Nanobody variants against a Necator americanus receptor L-domain protein

Target, the receptor L-domain domain-containing protein (possibly a single domain of it): MLVMSSDTVSEAEMNAVCSKAVYMEICIVIRSSSFKSFKCPYLRELKSCKPGVPAIRIVGNPLLTDVSISKTLLYRVGTLEVRGNPNLSERSIMELKRLCPECIIRRQP

Starting nanobody, numbered sequentially along the chain: QVQLVESGGGLVQAGGSLRLSCAASGFTIKNRAAAWYRQAPGKEREWVAAIFSKNGEIKYADSVKGRFTISRDNAKNTVYLQMNSLKPEDTAVYYCYVFDDDAYWGQGTQVTVSA

The two are predicted to dock like this:
Amino acid sequence: MLVMSSDTVSEAEMNAVCSKAVYMEICIVIRSSSFKSFKCPYLRELKSCKPGVPAIRIVGNPLLTDVSISKTLLYRVGTLEVRGNPNLSERSIMELKRLCPECIIRRQP
Amino acid sequence: QVQLVESGGGLVQAGGSLRLSCAASGFTIKNRAAAWYRQAPGKEREWVAAIFSKNGEIKYADSVKGRFTISRDNAKNTVYLQMNSLKPEDTAVYYCYVFDDDAYWGQGTQVTVSA
Repeated sequence: MLVMSSDTVSEAEMNAVCSKAVYMEICIVIRSSSFKSFKCPYLRELKSCKPGVPAIRIVGNPLLTDVSISKTLLYRVGTLEVRGNPNLSERSIMELKRLCPECIIRRQP
Repeated sequence: QVQLVESGGGLVQAGGSLRLSCAASGFTIKNRAAAWYRQAPGKEREWVAAIFSKNGEIKYADSVKGRFTISRDNAKNTVYLQMNSLKPEDTAVYYCYVFDDDAYWGQGTQVTVSA
């Protein structure tokens, strides 16, 4: 079970990992952090580290403005949770909602 | 019930100071991310200052660096924004934000800085 958390991994380190990733079986948690961006430009397949848990959870980040995940993602319901990020751009929200319409994705709670 | 209540806003002349308070009830702010945002008439809400969960890291918007200080008093369950050297451009409704499993917002407190 692979987990990466903003509590232990820096913004630069986490983005460096996701910037190269094509396939991940992982739980990424970006929570209450100073992160400004999170980008996975080549990600094609994403599976959660654990059943019933989102693969990517981005919650409560005051400065986060940009989240980008590859349009080519072969994606499954419930793998993203993005909420409580007041500065997150409308474009990021719209693109994420298009990737996973049934995921919890909103700028506010 | 969870509640954030801002206070300390008011009218002040340019160059003056104000201290905003954001008192939390129904949850503990210790180790939570907390931030201040502001919204001037006709403008979008903008971030001002934040204190983060990890190691108490603090960041400020460029427009307020050196003039504003965010702090947290865990014993009083309160987040503060000390605003010094106030400018008319700082006039806005100031909002407190805290994240604790969900995002919580205060009602806002008006700050008006006259020339």

All structures and binding effects here are computed estimates that only experiments could confirm.

1. The Tyr97Gln mutation was predicted to compromise affinity severely. In the binder's CDR3, Tyr97 had hydrogen-bonded to the backbone of target Gly84 and rested against Pro86. Glutamine can hydrogen-bond but lacks the broad ring, which may have mattered, although the variant could not be placed reliably on the target. The starting design remained the baseline.

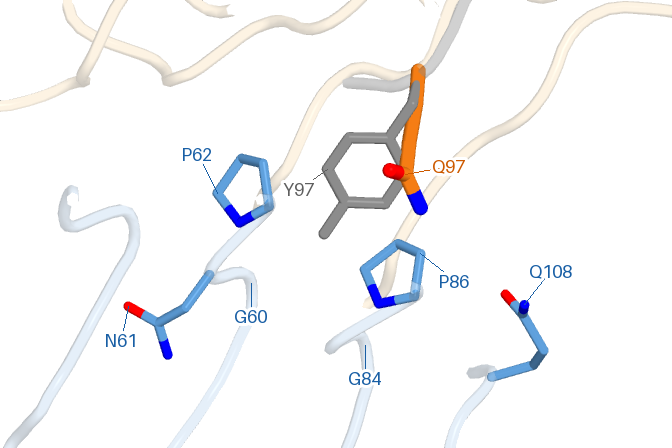
Tyr97Gln laid onto the earlier design's pose, with the old side chain gray, the new one orange and target residues, including Gly84 and Pro86, blue. Only one of the repeated predictions is pictured each time, with dashes for its possible hydrogen bonds; the text goes by what most predictions agree on, which may be fewer bonds.

2. The complex with the binder bearing Ala33Thr was predicted to be tighter than the baseline complex. In CDR1, alanine had simply touched target Ser32. Threonine kept that contact, hydrogen-bonded to the Ser32 backbone and reached Pro62, which binder Tyr37 now also pressed against. A hydroxyl paired with a methyl group probably suited this partly polar, partly nonpolar spot. The variant became the baseline.

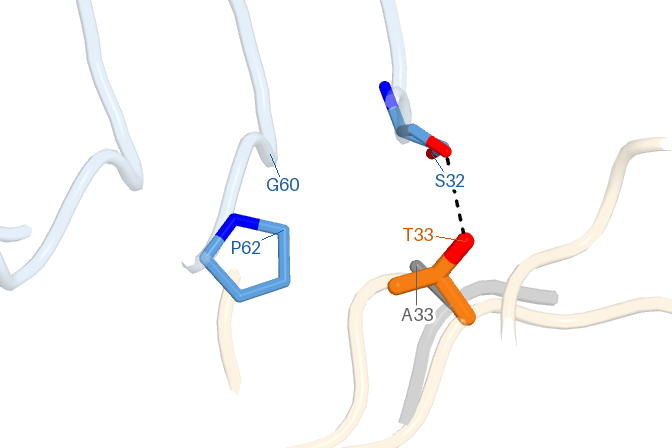
Ala33Thr with target Ser32, Gly60 and Pro62.

3. The binder bearing Ile29Val performed like the baseline in the predictions. Neither residue at this CDR1 position made lasting contact with the target, consistent with a conservative trim going unnoticed. Ile29 was retained.

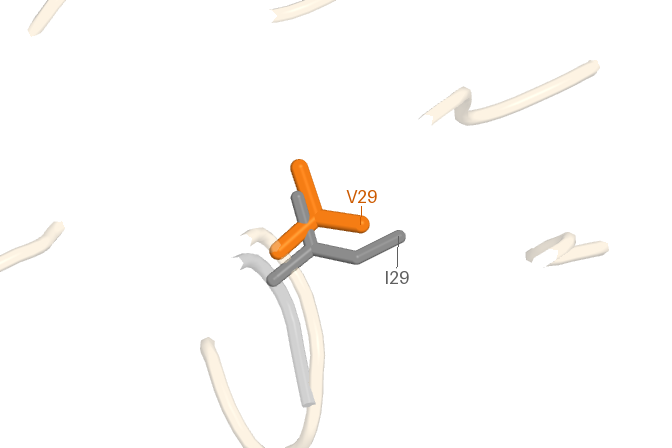
Ile29Val, with no target residue close enough to draw.

4. Relative to the baseline, Thr33Ile/Tyr97Asp sharply lowered predicted affinity, and no dependable binding geometry emerged. Isoleucine removed the hydroxyl available to the target's Ser32 backbone, while aspartate put a short, charged group where a ring had met target Gly60 and Pro86. Either mutation could have been responsible, and neither was kept.

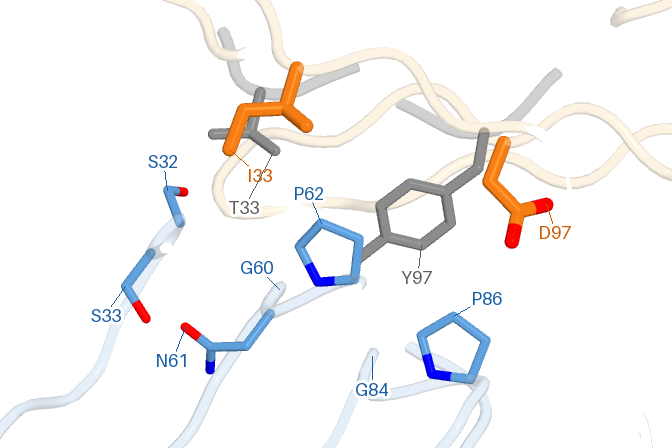
Thr33Ile/Tyr97Asp with target residues including Ser32, Pro62, Gly84 and Pro86.

5. Asp101Glu seemed not to matter for predicted binding. The longer CDR3 side chain lost the salt bridge to target Arg31, while its backbone still hydrogen-bonded to Arg83. That salt bridge therefore appeared dispensable, at least with the negative charge preserved. Asp101 stayed.

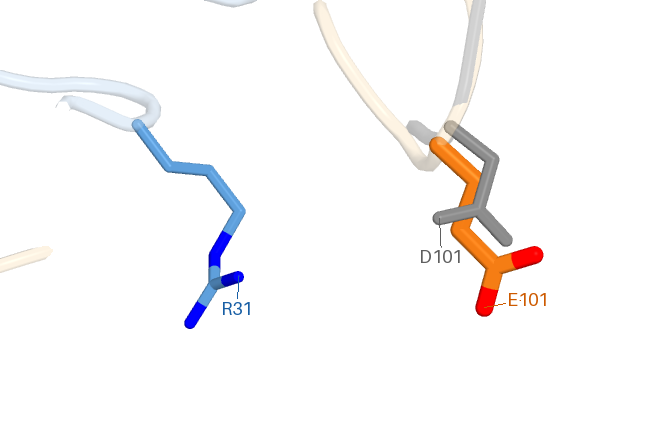
Asp101Glu with target Arg31.

6. Applied to this binder, Tyr97Met was predicted to be highly detrimental. Methionine still touched target Pro86 but lost Gly60 and the hydrogen bond to the Gly84 backbone. Binder Phe99 traded target Val59 for Pro62 and Pro86, and binder Thr33 no longer nestled against Ser32. Together with the glutamine result, this suggested that neither a polar nor a greasy chain could replace tyrosine's ring and hydroxyl. Tyr97 was retained.

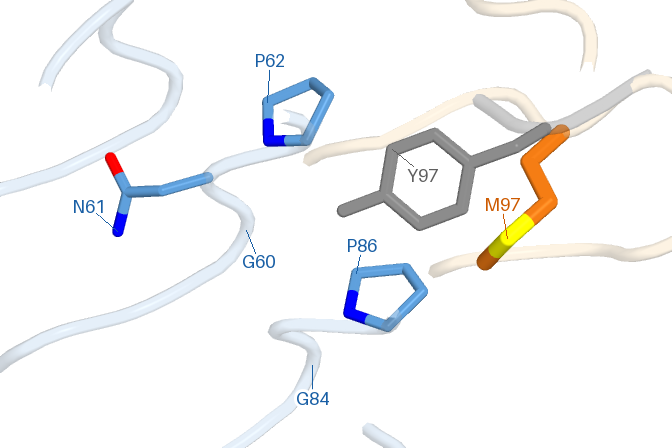
Tyr97Met with target Gly60, Asn61, Pro62, Gly84 and Pro86.

7. The Lys30Arg/Phe99Ala mutations boosted predicted affinity. CDR1 position 30 had no persistent target contact with either residue. In CDR3, Phe99 had lain against target Val59 and Gly60, whereas alanine sat against Ser32 and Gly60. Binder Ser53 gained a hydrogen bond to target Ser32, binder Trp105 reached Pro109, and the backbone of binder Asp101 switched from Arg83 to Arg57, while binder Arg45 and Lys59 lost contacts. Removing bulk may have let CDR3 settle more snugly, but the mutations were not tested separately. Both entered the baseline.

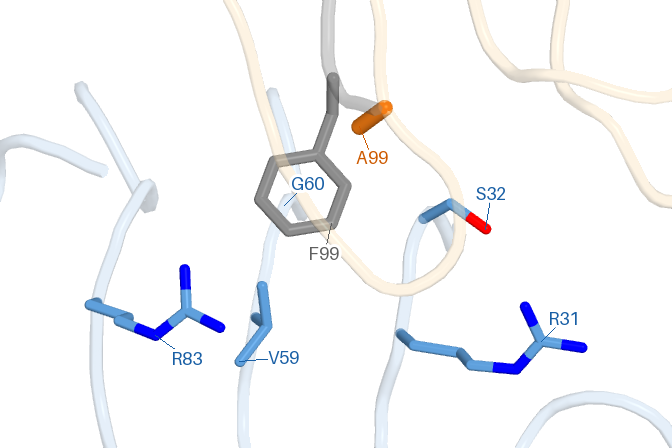
Phe99Ala with target Arg31, Ser32, Val59, Gly60 and Arg83.

8. The complex with the binder bearing Ala99Asn was predicted to be far looser than the baseline complex. Asparagine hydrogen-bonded to target Ser32 and the Gly60 backbone, but binder Tyr97 lost Gly60, binder Ser53 lost its bond to Ser32, and binder Arg45 approached the like-charged target Arg107. The new hydrogen bonds apparently could not repay the cost of fitting a larger, polar group here. Ala99 stayed.

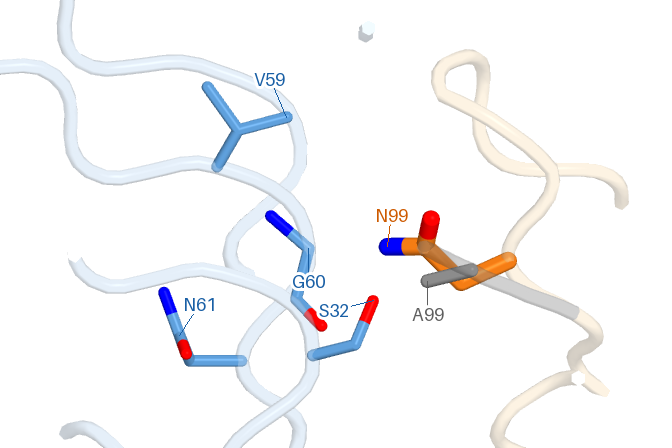
Ala99Asn with target Ser32, Val59, Gly60 and Asn61.

9. The binder bearing Arg32Gly was predicted to outperform the baseline. This CDR1 position did not consistently touch the target before or after. Elsewhere, binder Asp102 gained a salt bridge to target Arg57, and binder Ser53 lost its hydrogen bond to target Ser32. Greater loop freedom, or less positive charge facing an arginine-rich surface, might have helped, but any effect seemed indirect. Gly32 was carried forward.

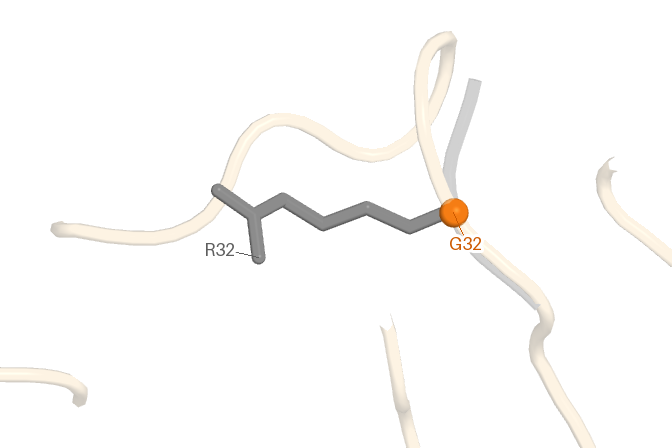
Arg32Gly, with no target residue close enough to draw.

10. Relative to the baseline, Ala99Lys greatly lowered predicted affinity, leaving the binder's placement uncertain. A long, positive side chain was probably hard to accommodate where alanine had fitted against target Ser32 and Gly60, near Arg31. The mutation was dropped.

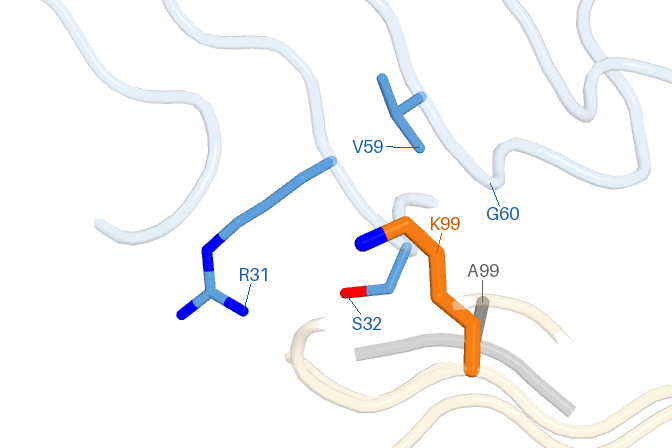
Ala99Lys laid onto the earlier design's pose, with target Arg31, Ser32, Val59 and Gly60.

11. Lys54Arg/Ala99Phe seemed to hurt predicted binding badly. In CDR2, Lys54 had only grazed the target's Ser6 to Ser10 stretch, whereas arginine formed a salt bridge and a hydrogen bond with Asp7. Phe99 returned to target Val59 and Gly60, but binder Thr33 lost its hold on target Ser32, and binder Ala35 lost Pro62. Crowding at position 99 would fit the earlier variants, although arginine's share was not isolated. Neither mutation was kept.

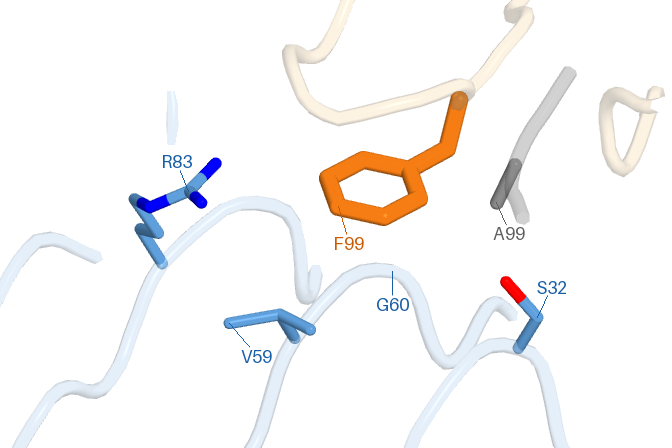
Ala99Phe with target Ser32, Val59, Gly60 and Arg83.

12. Applied to this binder, Tyr104Phe was predicted to be neutral. Both rings at this CDR3 position only brushed target Pro109, so the hydroxyl appeared unnecessary. The salt bridge from binder Asp102 to target Arg57 disappeared without evident cost. Tyr104 stayed.

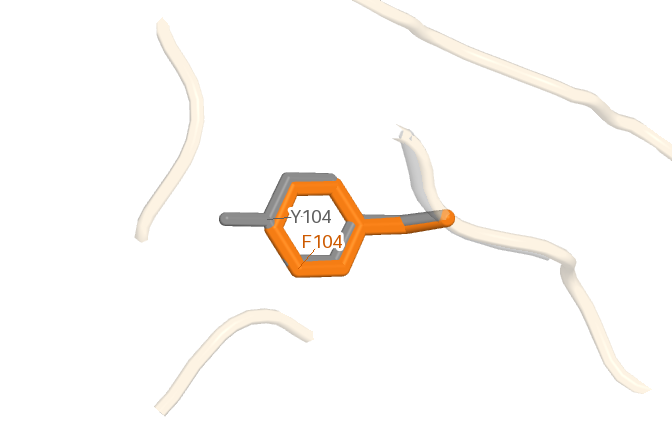
Tyr104Phe, with no target residue close enough to draw.

13. The Ala99Gln mutation severely compromised predicted affinity, and the modelled complex had no trustworthy arrangement. Glutamine is uncharged, so its resemblance to the lysine result pointed to limited room beside target Ser32 and Gly60 rather than to charge alone. Ala99 was retained.

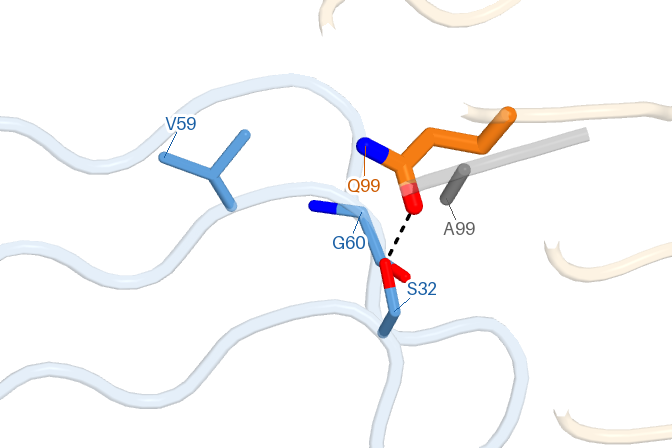
Ala99Gln with target Ser32, Val59 and Gly60.

14. The complex with the binder bearing Tyr104Asn was predicted to be much looser than the baseline complex. Asparagine, like tyrosine, only skimmed target Pro109. Binder Lys54 gained contact with target Asp7, and binder Asp100 a salt bridge to Arg31. Binder Asp102 lost its bridge to Arg57, but that had also happened harmlessly with phenylalanine, so the contacts did not explain the drop. An aromatic ring here may have supported the shape of CDR3. Tyr104 stayed.

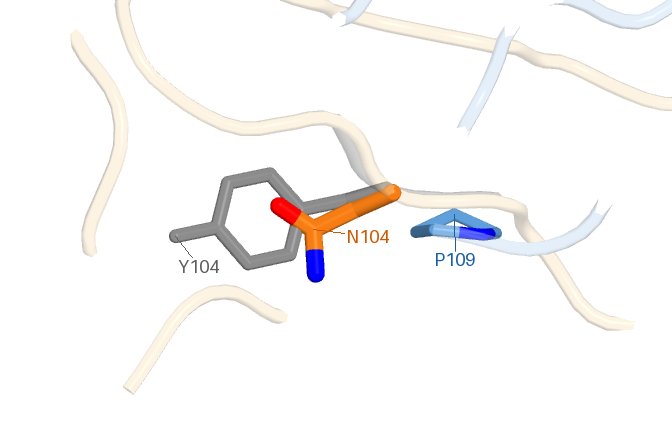
Tyr104Asn with target Pro109.

15. The binder bearing Glu57Asn was predicted to perform like the baseline. This CDR2 glutamate had made only marginal contact with target Ser34, and asparagine made none that persisted, while binder Lys54 settled against target Asp7. The position appeared to contribute little, and Glu57 was retained.

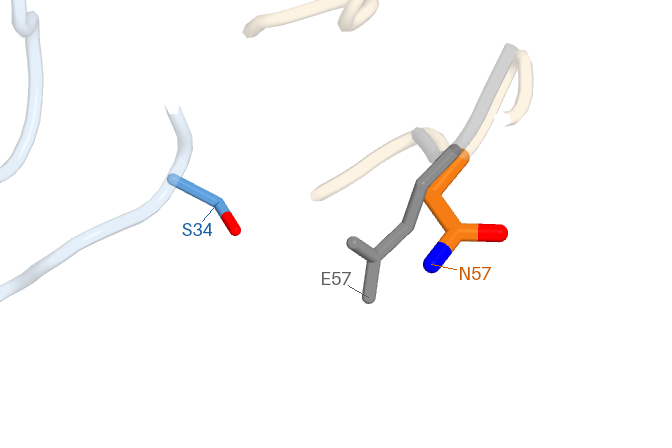
Glu57Asn with target Ser34.

16. Relative to the baseline, Asp102Leu/Ala103Thr steeply lowered predicted affinity. In CDR3, Asp102 had formed salt bridges with target Arg57 and Arg83, whereas leucine found no stable partner. Threonine kept alanine's contact with target Pro109. Binder Asp101 lost its backbone bond to Arg57 and gained a salt bridge to Arg31. Removing an acid from beside these arginines was the likelier cause, though a threonine effect could not be excluded. Neither mutation was kept.

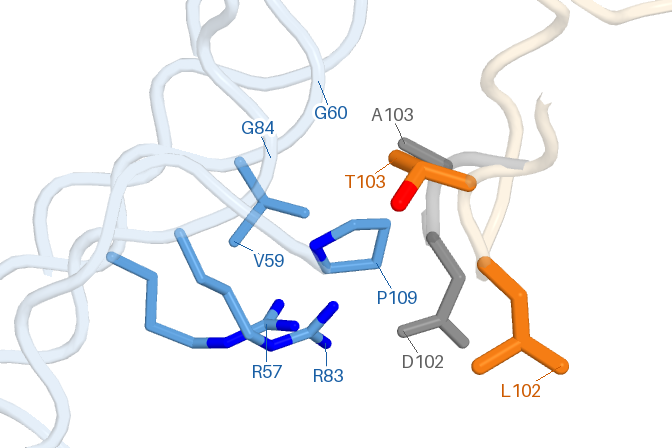
Asp102Leu/Ala103Thr with target residues including Arg57, Arg83 and Pro109.

17. Phe52Val seemed to hurt predicted binding greatly. The CDR2 phenylalanine had spanned target Ser33, Ser34, Pro62 and Leu63, but valine reached only the serines, and binder Ala35 also lost Pro62. New contacts from binder Ser53, Lys54 and Lys59 did not compensate, suggesting that this nonpolar patch needed a large side chain to cover it. Phe52 stayed.

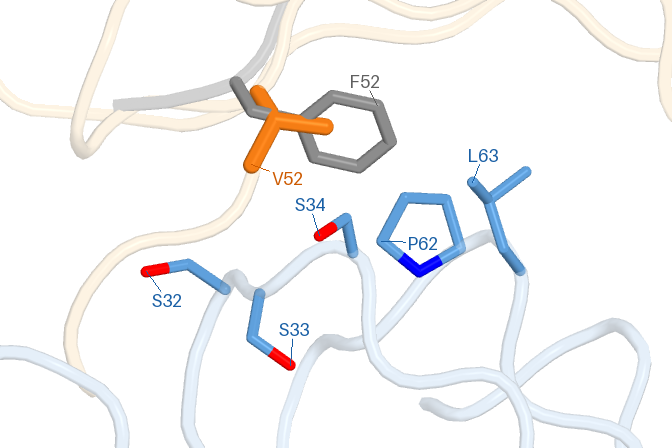
Phe52Val with target Ser32, Ser33, Ser34, Pro62 and Leu63.

The best design was variant 9, carrying Lys30Arg/Arg32Gly/Ala33Thr/Phe99Ala. It was predicted to bind far better than the starting design, with a confidently modelled interface.

Final sequence: QVQLVESGGGLVQAGGSLRLSCAASGFTIRNGTAAWYRQAPGKEREWVAAIFSKNGEIKYADSVKGRFTISRDNAKNTVYLQMNSLKPEDTAVYYCYVADDDAYWGQGTQVTVSA

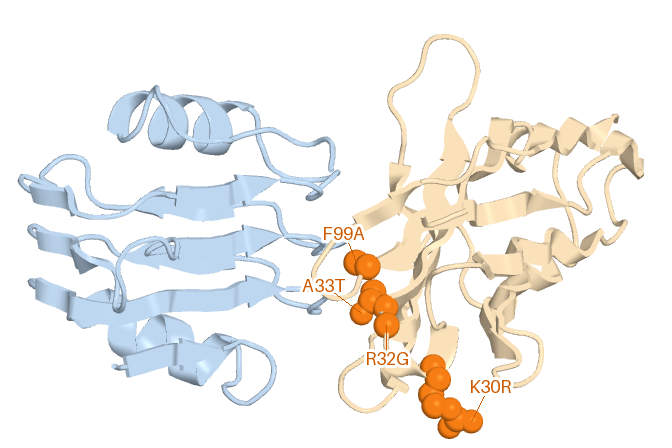
The final complex, with the target pale blue, the binder pale orange and side chains that differ from the start as orange spheres.

Overall, the predictions favored aromatic cover for the target's nonpolar loop residues. Binder Phe52 lay over target Pro62 and Leu63, and binder Tyr97 met Gly60, Pro62 and Pro86 while hydrogen-bonding to the target backbone. Framework Tyr37, Trp47 and Trp105 extended this cover but were never varied. Beside target Ser32, the predictions favored small binder residues: threonine at 33 for its hydrogen bond and close fit, and alanine at 99. They also favored an acidic CDR3, particularly Asp102 facing target Arg57 and Arg83, along with glycine at binder position 32 and an aromatic ring at 104, both probably acting indirectly. Binder positions 29, 57 and 101 tolerated the modest changes tried. The changes to avoid, by these predictions, were removing the rings at 52, 97 or 104, enlarging residue 99 even to gain hydrogen bonds, and probably losing the charge at 102.